Client: How can a nanobody grip a site that mixes charged side chains with greasy patches? My target is human testicular acid phosphatase (ACP4).

Target sequence: LPEGPLVFVALVFRHGDRAPLASYPMDPHKEVASTLWPRGLGQLTTEGVRQQLELGRFLRSRYEAFLSPEYRREEVYIRSTDFDRTLESAQANLAGLFPEAAPGSPEARWRPIPVHTVPVAEDKLLRFPMRSCPRYHELLREATEAAEYQEALEGWTGFLSRLENFTGLSLVGEPLRRAWKVLDTLMCQQAHGLPLPAWASPDVLRTLAQISALDIGAHVGPPRAAEKAQLTGGILLNAILANFSRVQRLGLPLKMVMYSAHDSTLLALQGALGLYDGHTPPYAACLGFEFRKHLGNPAKDGGNVTVSLFYRNDSAHLPLPLSLPGCPAPCPLGRFYQLTAPARPPAHGVSCHGPYEAAIPPAPVVP

Starting nanobody: ELQLVESGGGLVQAGGSLTVSCAASGSTFSAYEMGWSRQAPGKERELVAQIYSGGSTKYADTVKGRFTISRDNAKNTLYLQMNSLKPEDTAMYYCAATYWGEFYEEFDHWGQGTQVTVSG

Structure prediction before any mutation:
């Protein structure tokens, strides 16, 4: 049955289509990269801009009754990682979400919308400090040394040897991560109509995707998924919940917080929610948190608010409604807190380096 | 494929300074996030400094204020300036790299290392 009105929305989305981050040694397209990718490696493409504009238009339509078509600085906060592709994605998204409404000159009606960011090294909210976190490395080592992971790696020995021969890329030490880098390059090229090498058959691509899914699962899933999440996606999840709590307690006009980030951000958040589905979020994928008042009886715990999740991973289809394991949508806010608590950092924080505690990241500043 | 070669290690007296360098070749250097790790005998490898393509840096508490990481993308070279060296800084120092801004943030390209020994 229908829920009451929206009161708050948090959105986390991946940047749009980009040029490959790098090439592998025997890439047939390596020598003409500057012609193929005129904005540079890793940069948002024209298709990436289109995808983000389309996402913004989808959000405009979805929140037509909730959010004014005119941008109001007290109602919307947008944060991005400090990368050109995520900053540009946020700008393109916002152009769809807040289009010019009046006829006439675009310059007279265009209003810049701030997109907030912090230096990459300082971004604990959207870029998790996995590399500088010894506790996370310990947890990852446990996952990669597990029998299931090692057996899969052994089962791919022949495939990985052939991949080295075809690509010229050494896979020693980190074979599954390096296989992912090959897949990323091939997928970027295919998306832009470039012929793939003959060895990059559908069967090869499928195997690379399976390898990627296993390795990503080790990073964000079992074993000890909740503890990994406390150091990663749980930080962002905690900030989303804290933002809503603050809005409600203080009666703030803030209605929407938007985070422009990466596949790793979405994957870590899915891991914290227990909702990782084995697939990498596509470009412009968006995970949404919708907080609604329950218009009926007041709830005993945490008031009368529910949380619903959606995942837009394919612009050709309606967004997928998601539910936490153990809480069918619409999930009461109190139950949502309870079920996510193991994956969120405790109030005193978590430590990557022994006894020192990390603070919960601050809520976005409301002017 | 990115290749990393360290140089500049050696013997230094406690309180002294030393710069180690890492020459990169074989790939687009500017796309990589870079760092320095060290390993003393019998101890686990320790990440001491990192630098992102945008120039922001991060340091281990054990070296903060004494070590400075920097990179020169035009020369494909990463540097670590080490000042006020202590005997506990004695280690093999490794240059490391990974793809800029991607899911996998663990370093997956490593040099062979350069030895730094601090007498005292």
């Amino acid at each position: 049955l229908p829920e009451g009105p929206l009161v708050f929305v948090a959105l986390v989305f991946r940047h749009g289509d980009r040029a490959p981050l790098a090439s592998y040694p025997m890439d047939p397209h390596k020598e003409v990269a500057s012609t193929l990718w005129p904005r540079g490696l890793g940069q948002l493409t024209t298709e990436g801009v289109r995808q983000q504009l389309e996402l913004g238009r989808f959000l405009r339509s979805r929140y037509e009754a909730f959010l004014s078509p005119e941008y109001r600085r007290e109602e919307v906060y947008i944060r991005s990682t400090d990368f050109d592709r995520t900053l540009e994605s946020a700008q393109a998204n916002l152009a769809g979400l807040f289009p010019e409404a009046a006829p006439g000159s675009p310059e007279a009606r265009w209003r810049p919308i701030p997109v907030h960011t912090v230096p990459v090294a300082e971004d604990k909210l959207l870029r998790f400090p996995m590399r500088s976190c010894p506790r996370y490395h310990e947890l990852l080592r446990e996952a990669t040394e597990a029998a299931e992971y090692q057996e899969a790696l052994e089962g791919w020995t022949g495939f990985l040897s052939r991949l080295e021969n075809f690509t010229g890329l050494s896979l020693v030490g980190e074979p599954l991560r390096r296989a992912w880098k090959v897949l990323d390059t091939l997928m970027c090229q295919q998306a832009h109509g470039l012929p793939l090498p003959a060895w990059a058959s559908p069967d090869v691509l499928r195997t690379l995707a399976q390898i990627s899914a296993l390795d990503i699962g080790a990073h964000v899933g079992p074993p000890r998924a909740a503890e990994k999440a406390q150091l990663t996606g749980g930080i962002l999840l905690n900030a989303i919940l804290a933002n809503f709590s603050r809005v409600q307690r203080l009666g703030l006009p803030l209605k929407m917080v938007m985070y422009s980030a990466h596949d790793s951000t979405l994957l870590a958040l899915q891991g914290a929610l227990g909702l990782y589905d084995g697939h990498t979020p596509p470009y412009a994928a968006c995970l949404g948190f919708e907080f609604r008042k329950h218009l009926g009886n007041p709830a005993k715990d945490g008031g009368n608010v529910t949380v619903s999740l959606f995942y837009r991973n394919d612009s050709a289809h309606l967004p997928l409604p998601l539910s936490l394991p153990g809480c069918p949508a619409p999930c009461p806010l109190g139950r949502f807190y309870q079920l996510t608590a193991p994956a969120r950092p405790p109030a005193h924080g978590v430590s990557c380096h022994g006894p020192y505690e990390a603070a919960i990241p601050p809520a976005p500043v409301v002017p | 494929e990115l290749q990393l070669v360290e140089s500049g290690g050696g013997l230094v007296q406690a309180g002294g300074s030393l710069t180690v360098s890492c020459a990169a070749s074989g790939s687009t250097f500017s796309a990589y996030e870079m760092g320095w790790s060290r390993q003393a005998p019998g101890k686990e490898r320790e990440l001491v400094a990192q630098i992102y393509s945008g120039g922001s840096t991060k340091y281990a508490d054990t070296v903060k204020g004494r070590f400075t990481i920097s990179r020169d993308n035009a020369k494909n070279t990463l540097y670590l300036q080490m000042n006020s060296l202590k005997p506990e800084d004695t280690a093999m120092y490794y240059c490391a790299a990974t793809y800029w801004g991607e899911f996998y943030e663990e370093f997956d390209h490593w040099g062979q290392g350069t030895q730094v020994t601090v007498s005292g």

Consultant: Burying a charge costs it its surrounding water, so both shape and chemistry need considering. Every structure and binding effect here is computed, not measured. Numbering runs sequentially along each chain, with no antibody scheme.

Client: What do the binder mutations Gln50Leu and Phe103Leu do?

Consultant: This variant is predicted to bind far worse. In the starting design, Gln50 hydrogen-bonds to target Arg131, while Phe103 in CDR3 fills a largely hydrophobic target pocket around Ile216, His219, Val220 and Leu267. Leucine offers neither a polar group nor a ring, but with no reliable pose, the cause is uncertain.

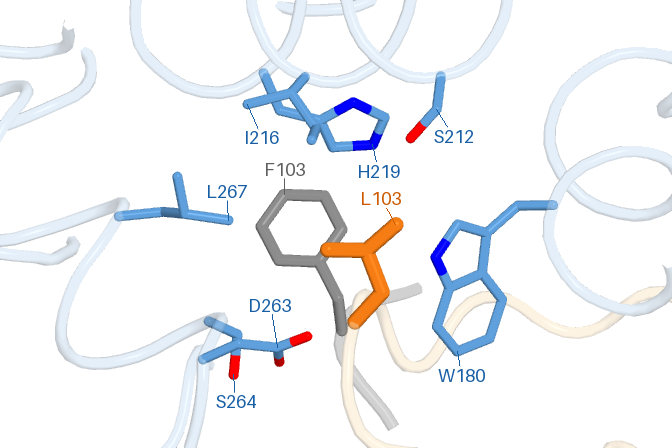
Phe103Leu, with the old side chain gray, the new one orange, and target residues including Ile216 and His219 blue. The close-ups each come from a single predicted structure, whose polar contacts are dashed; the description keeps to bonds found in a majority of the models.

Client: What about Lys58Phe with Tyr99Asp?

Consultant: The pair is expected to hurt. Lys58 in CDR2 ordinarily hydrogen-bonds to target Ser132, and Tyr99 in CDR3 rests against target Ala22 and Lys181. The variant cannot be placed with confidence, and either loss might matter.

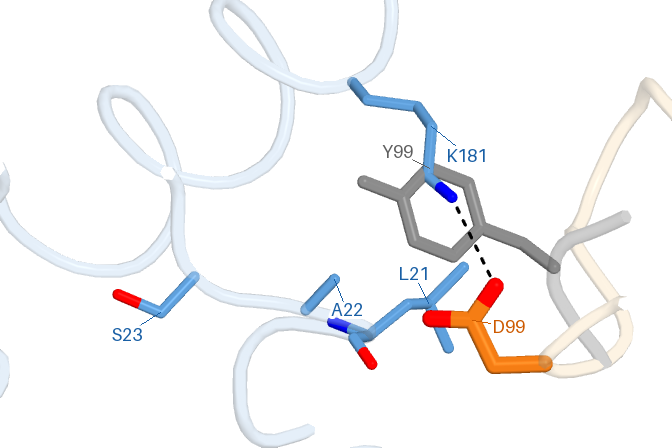
Tyr99Asp beside target Leu21, Ala22 and Lys181.

Client: And Ala31Tyr with Lys58Trp?

Consultant: That is slightly superior by the score and becomes the running best. Ala31 in CDR1 has no consistent partner, whereas Tyr31 reaches target Leu41. Trp58 lies against target Ser132 in place of the hydrogen bond. Either ring may help by burying more surface.

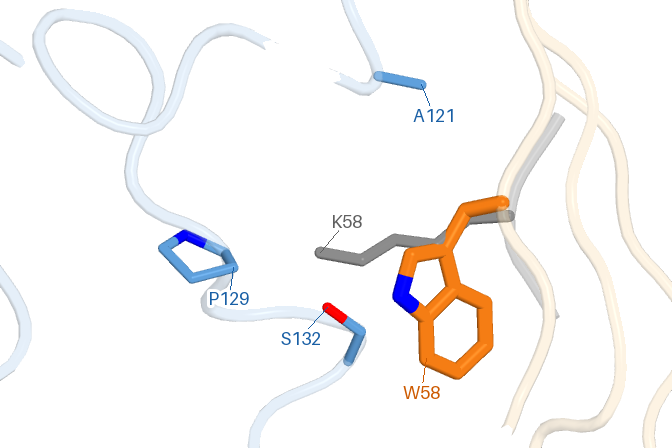
Lys58Trp near target Ala121, Pro129 and Ser132.

Client: How do Tyr52Leu and Trp58Lys fare?

Consultant: They are predicted to diminish binding sharply. In the running best, Tyr52 in CDR2 covers target Val120 and Ala121, and Trp58 meets target Ser132. No dependable pose emerges, perhaps because the loop loses two broad rings.

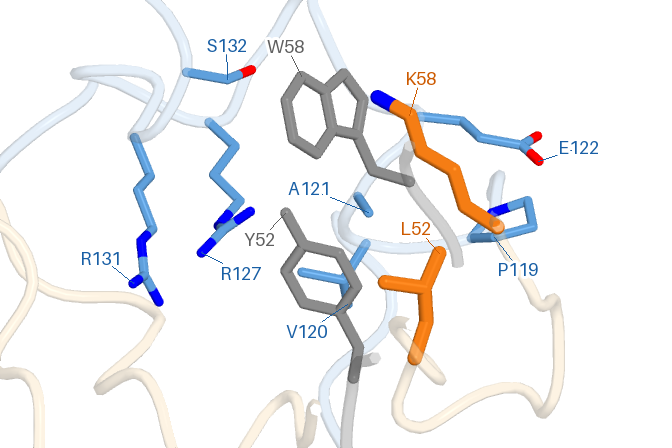
Tyr52Leu and Trp58Lys near target Val120, Ala121 and Ser132.

Client: And Tyr52Ile with Trp58Lys?

Consultant: This too is far inferior by the score, with no settled pose. Since the earlier gain involving Trp58 is only slight, I suspect that aliphatic side chains cannot replace tyrosine's flat face against target Val120 and Ala121.

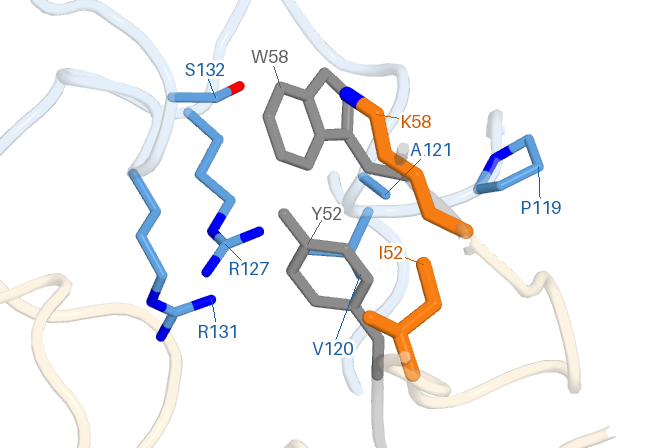
Tyr52Ile and Trp58Lys near target Val120, Ala121 and Ser132.

Client: What of Tyr31Glu with Trp58Lys?

Consultant: Predicted binding is much worse. The rings touching target Leu41 and Ser132 both go, and a carboxylate is plausibly a poor neighbor for leucine. The new contacts are too uncertain to check that.

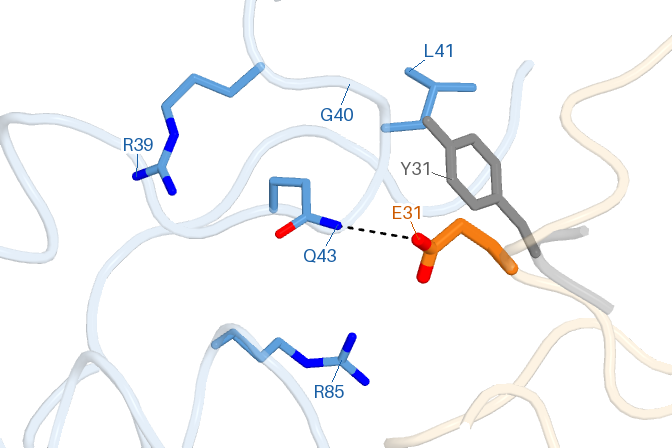
Tyr31Glu beside target Gly40 and Leu41.

Client: What happens with Tyr104Glu and Phe107Gln?

Consultant: They are expected to hurt badly. Tyr104 lies against target Arg177, Trp180 and His219 and hydrogen-bonds to target Asp215, while Phe107 leans on target Arg131. Lost CDR3 packing and repulsion from that aspartate are possible causes, though there is no trustworthy pose.

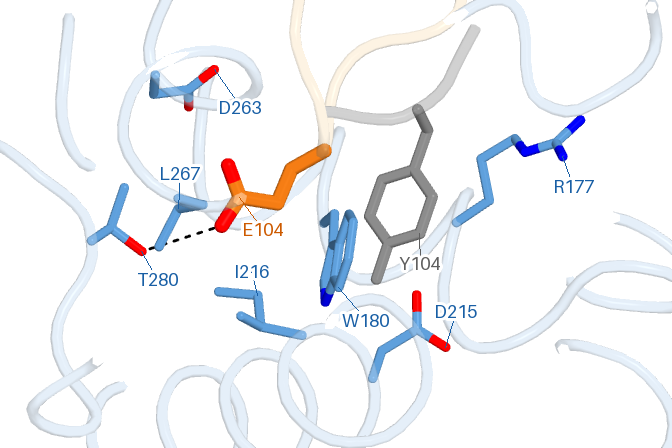
Tyr104Glu among target Arg177, Trp180 and Asp215.

Client: How about Gln50Met with Tyr99Val?

Consultant: The variant is predicted to bind worse. Met50 drops the hydrogen bond to target Arg131 and finds no steady replacement. Val99 touches target Leu21 and Leu41 instead of Ala22. Binder Glu33 also loses its salt bridge to Arg131, so leaving that arginine short of partners may outweigh gains elsewhere.

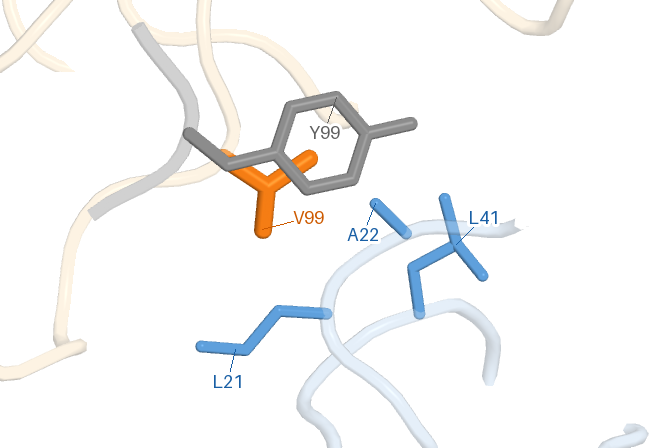
Tyr99Val beside target Leu21, Ala22 and Leu41.

Client: And Gln50Glu with Trp100Glu?

Consultant: These are predicted to boost binding, and both join the running best. Glu50 turns the hydrogen bond with target Arg131 into a salt bridge. Glu100 in CDR3 keeps tryptophan's contact with target Phe83 and adds a salt bridge to target Arg85. Charge matching probably explains the gain, though the credit cannot be divided.

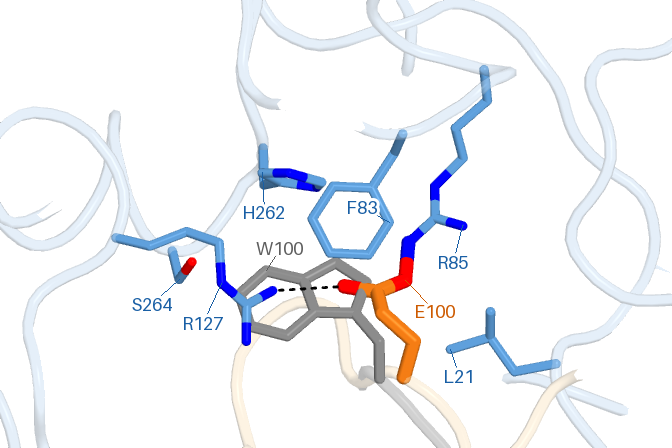
Trp100Glu near target Phe83 and Arg85.

Client: What do Phe103Tyr and Tyr104Phe do?

Consultant: The swap is expected to help and is carried forward. The rings roughly trade places. Tyr103 takes over the contact with target Trp180 and the hydrogen bond to target Asp215, while Phe104 enters the target pocket at Val220 and Leu267, also reaching Phe128. The loop may sit better this way, although binder Glu100 loses its salt bridge.

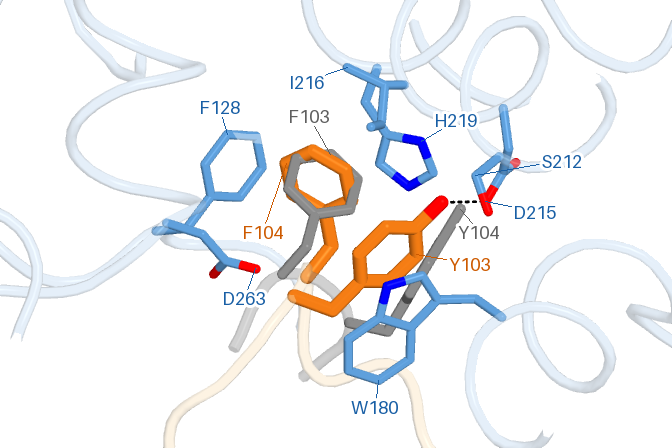
Phe103Tyr and Tyr104Phe among target Phe128, Trp180, Asp215 and Ile216.

Client: What about Phe107Asp with Asp108Gln?

Consultant: By the score, that is far inferior. It removes the ring against target Arg131 and the charge paired with target Lys181. Either could matter, and the variant has no credible placement to examine.

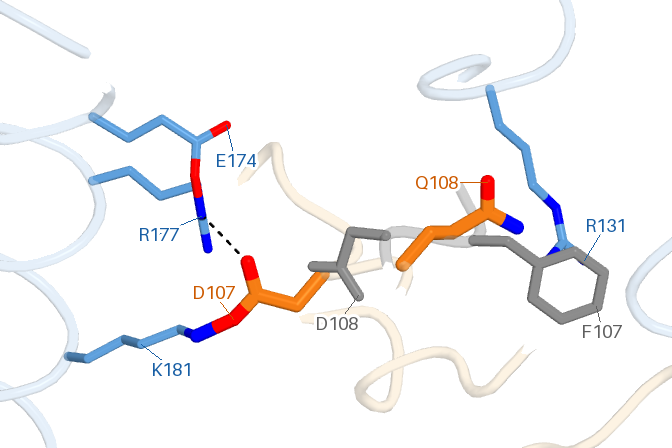
Phe107Asp and Asp108Gln near target Arg131 and Lys181, with the old binder laid onto the new pose.

Client: And Phe104Gln with His109Gln?

Consultant: They are predicted to diminish binding. Gln104 leaves the hydrophobic pocket and hydrogen-bonds to the target backbone from Met130 to Ser132, Gln109 loses histidine's hydrogen bond to target Lys181, and the nanobody shifts. The new polar contacts apparently do not repay those losses.

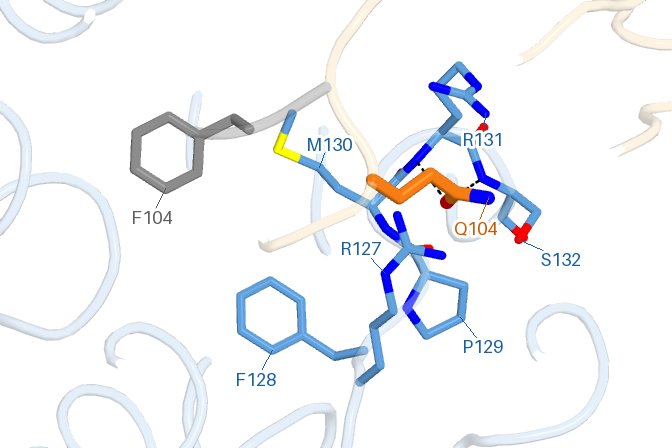
Phe104Gln near target Phe128, Met130 and Arg131, with the old binder laid onto the new pose.

Client: How do Glu50Lys and Tyr103Phe compare?

Consultant: Together they are expected to hurt greatly. Lys50 puts a positive charge beside target Arg131 in place of a salt bridge. Phe103 still touches target Trp180 and Ile216 but lacks the hydroxyl for target Asp215. Repulsion and the missing hydrogen bond may both contribute.

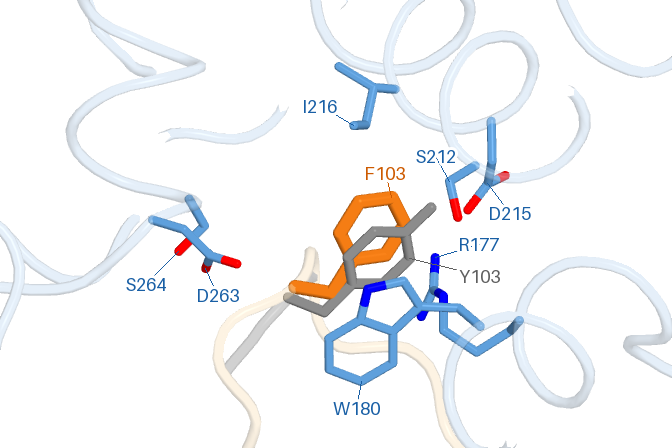
Tyr103Phe among target Trp180, Asp215 and Ile216.

Client: What of Glu50Gln with Gly101Tyr?

Consultant: Predicted binding is about unchanged, so the running best stays. Gln50 returns to a hydrogen bond with target Arg131. Gly101 offers only backbone hydrogen bonds, whereas Tyr101 adds packing against target Phe83, Arg127 and His262. That may offset the lost salt bridge, or both mutations may matter little.

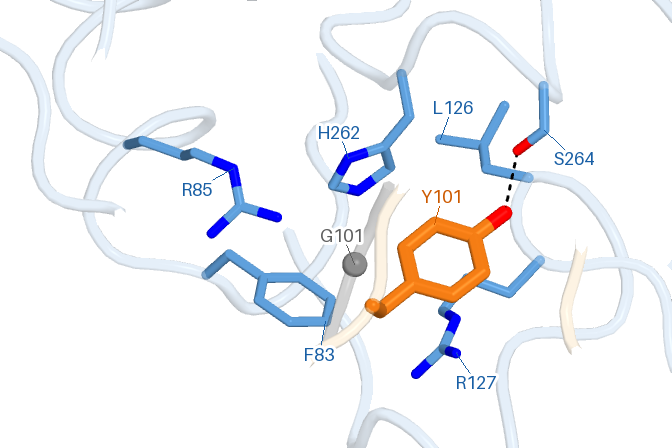
Gly101Tyr among target Phe83, Arg127 and His262.

Client: Which design is best overall?

Consultant: The one carrying Ala31Tyr, Gln50Glu, Lys58Trp, Trp100Glu, Phe103Tyr and Tyr104Phe. It is predicted to bind far better than the start, with moderate confidence in its interface.

Its sequence: ELQLVESGGGLVQAGGSLTVSCAASGSTFSYYEMGWSRQAPGKERELVAEIYSGGSTWYADTVKGRFTISRDNAKNTLYLQMNSLKPEDTAMYYCAATYEGEYFEEFDHWGQGTQVTVSG

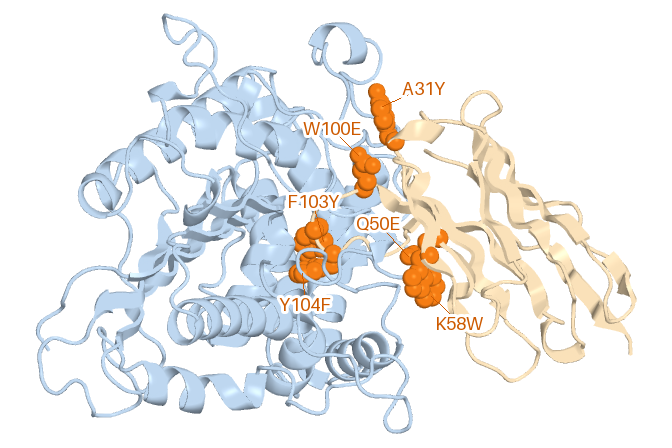
The final complex, with the target pale blue, the binder pale orange and side chains that differ from the start as orange spheres.

Client: So what does this target want from a binder?

Consultant: The predictions favor acids facing its basic residues: binder Glu33 and Glu50 at target Arg131, and binder Asp108 at target Lys181. Binder Glu102, never varied here, pairs with target Arg14, Arg18 and Arg85.

They also favor binder rings: Tyr103 with its hydroxyl toward target Asp215, Phe104 in the hydrophobic pocket, and Tyr52, Tyr99 and Phe107 as further packing surfaces, with a slight joint benefit from Tyr31 and Trp58.

They disfavor a positive or nonpolar side chain at binder position 50, an aliphatic one at 52, an acid at 31, and glutamine or acids at 104 and 107. Because the mutations come in pairs, each single-position preference remains an inference.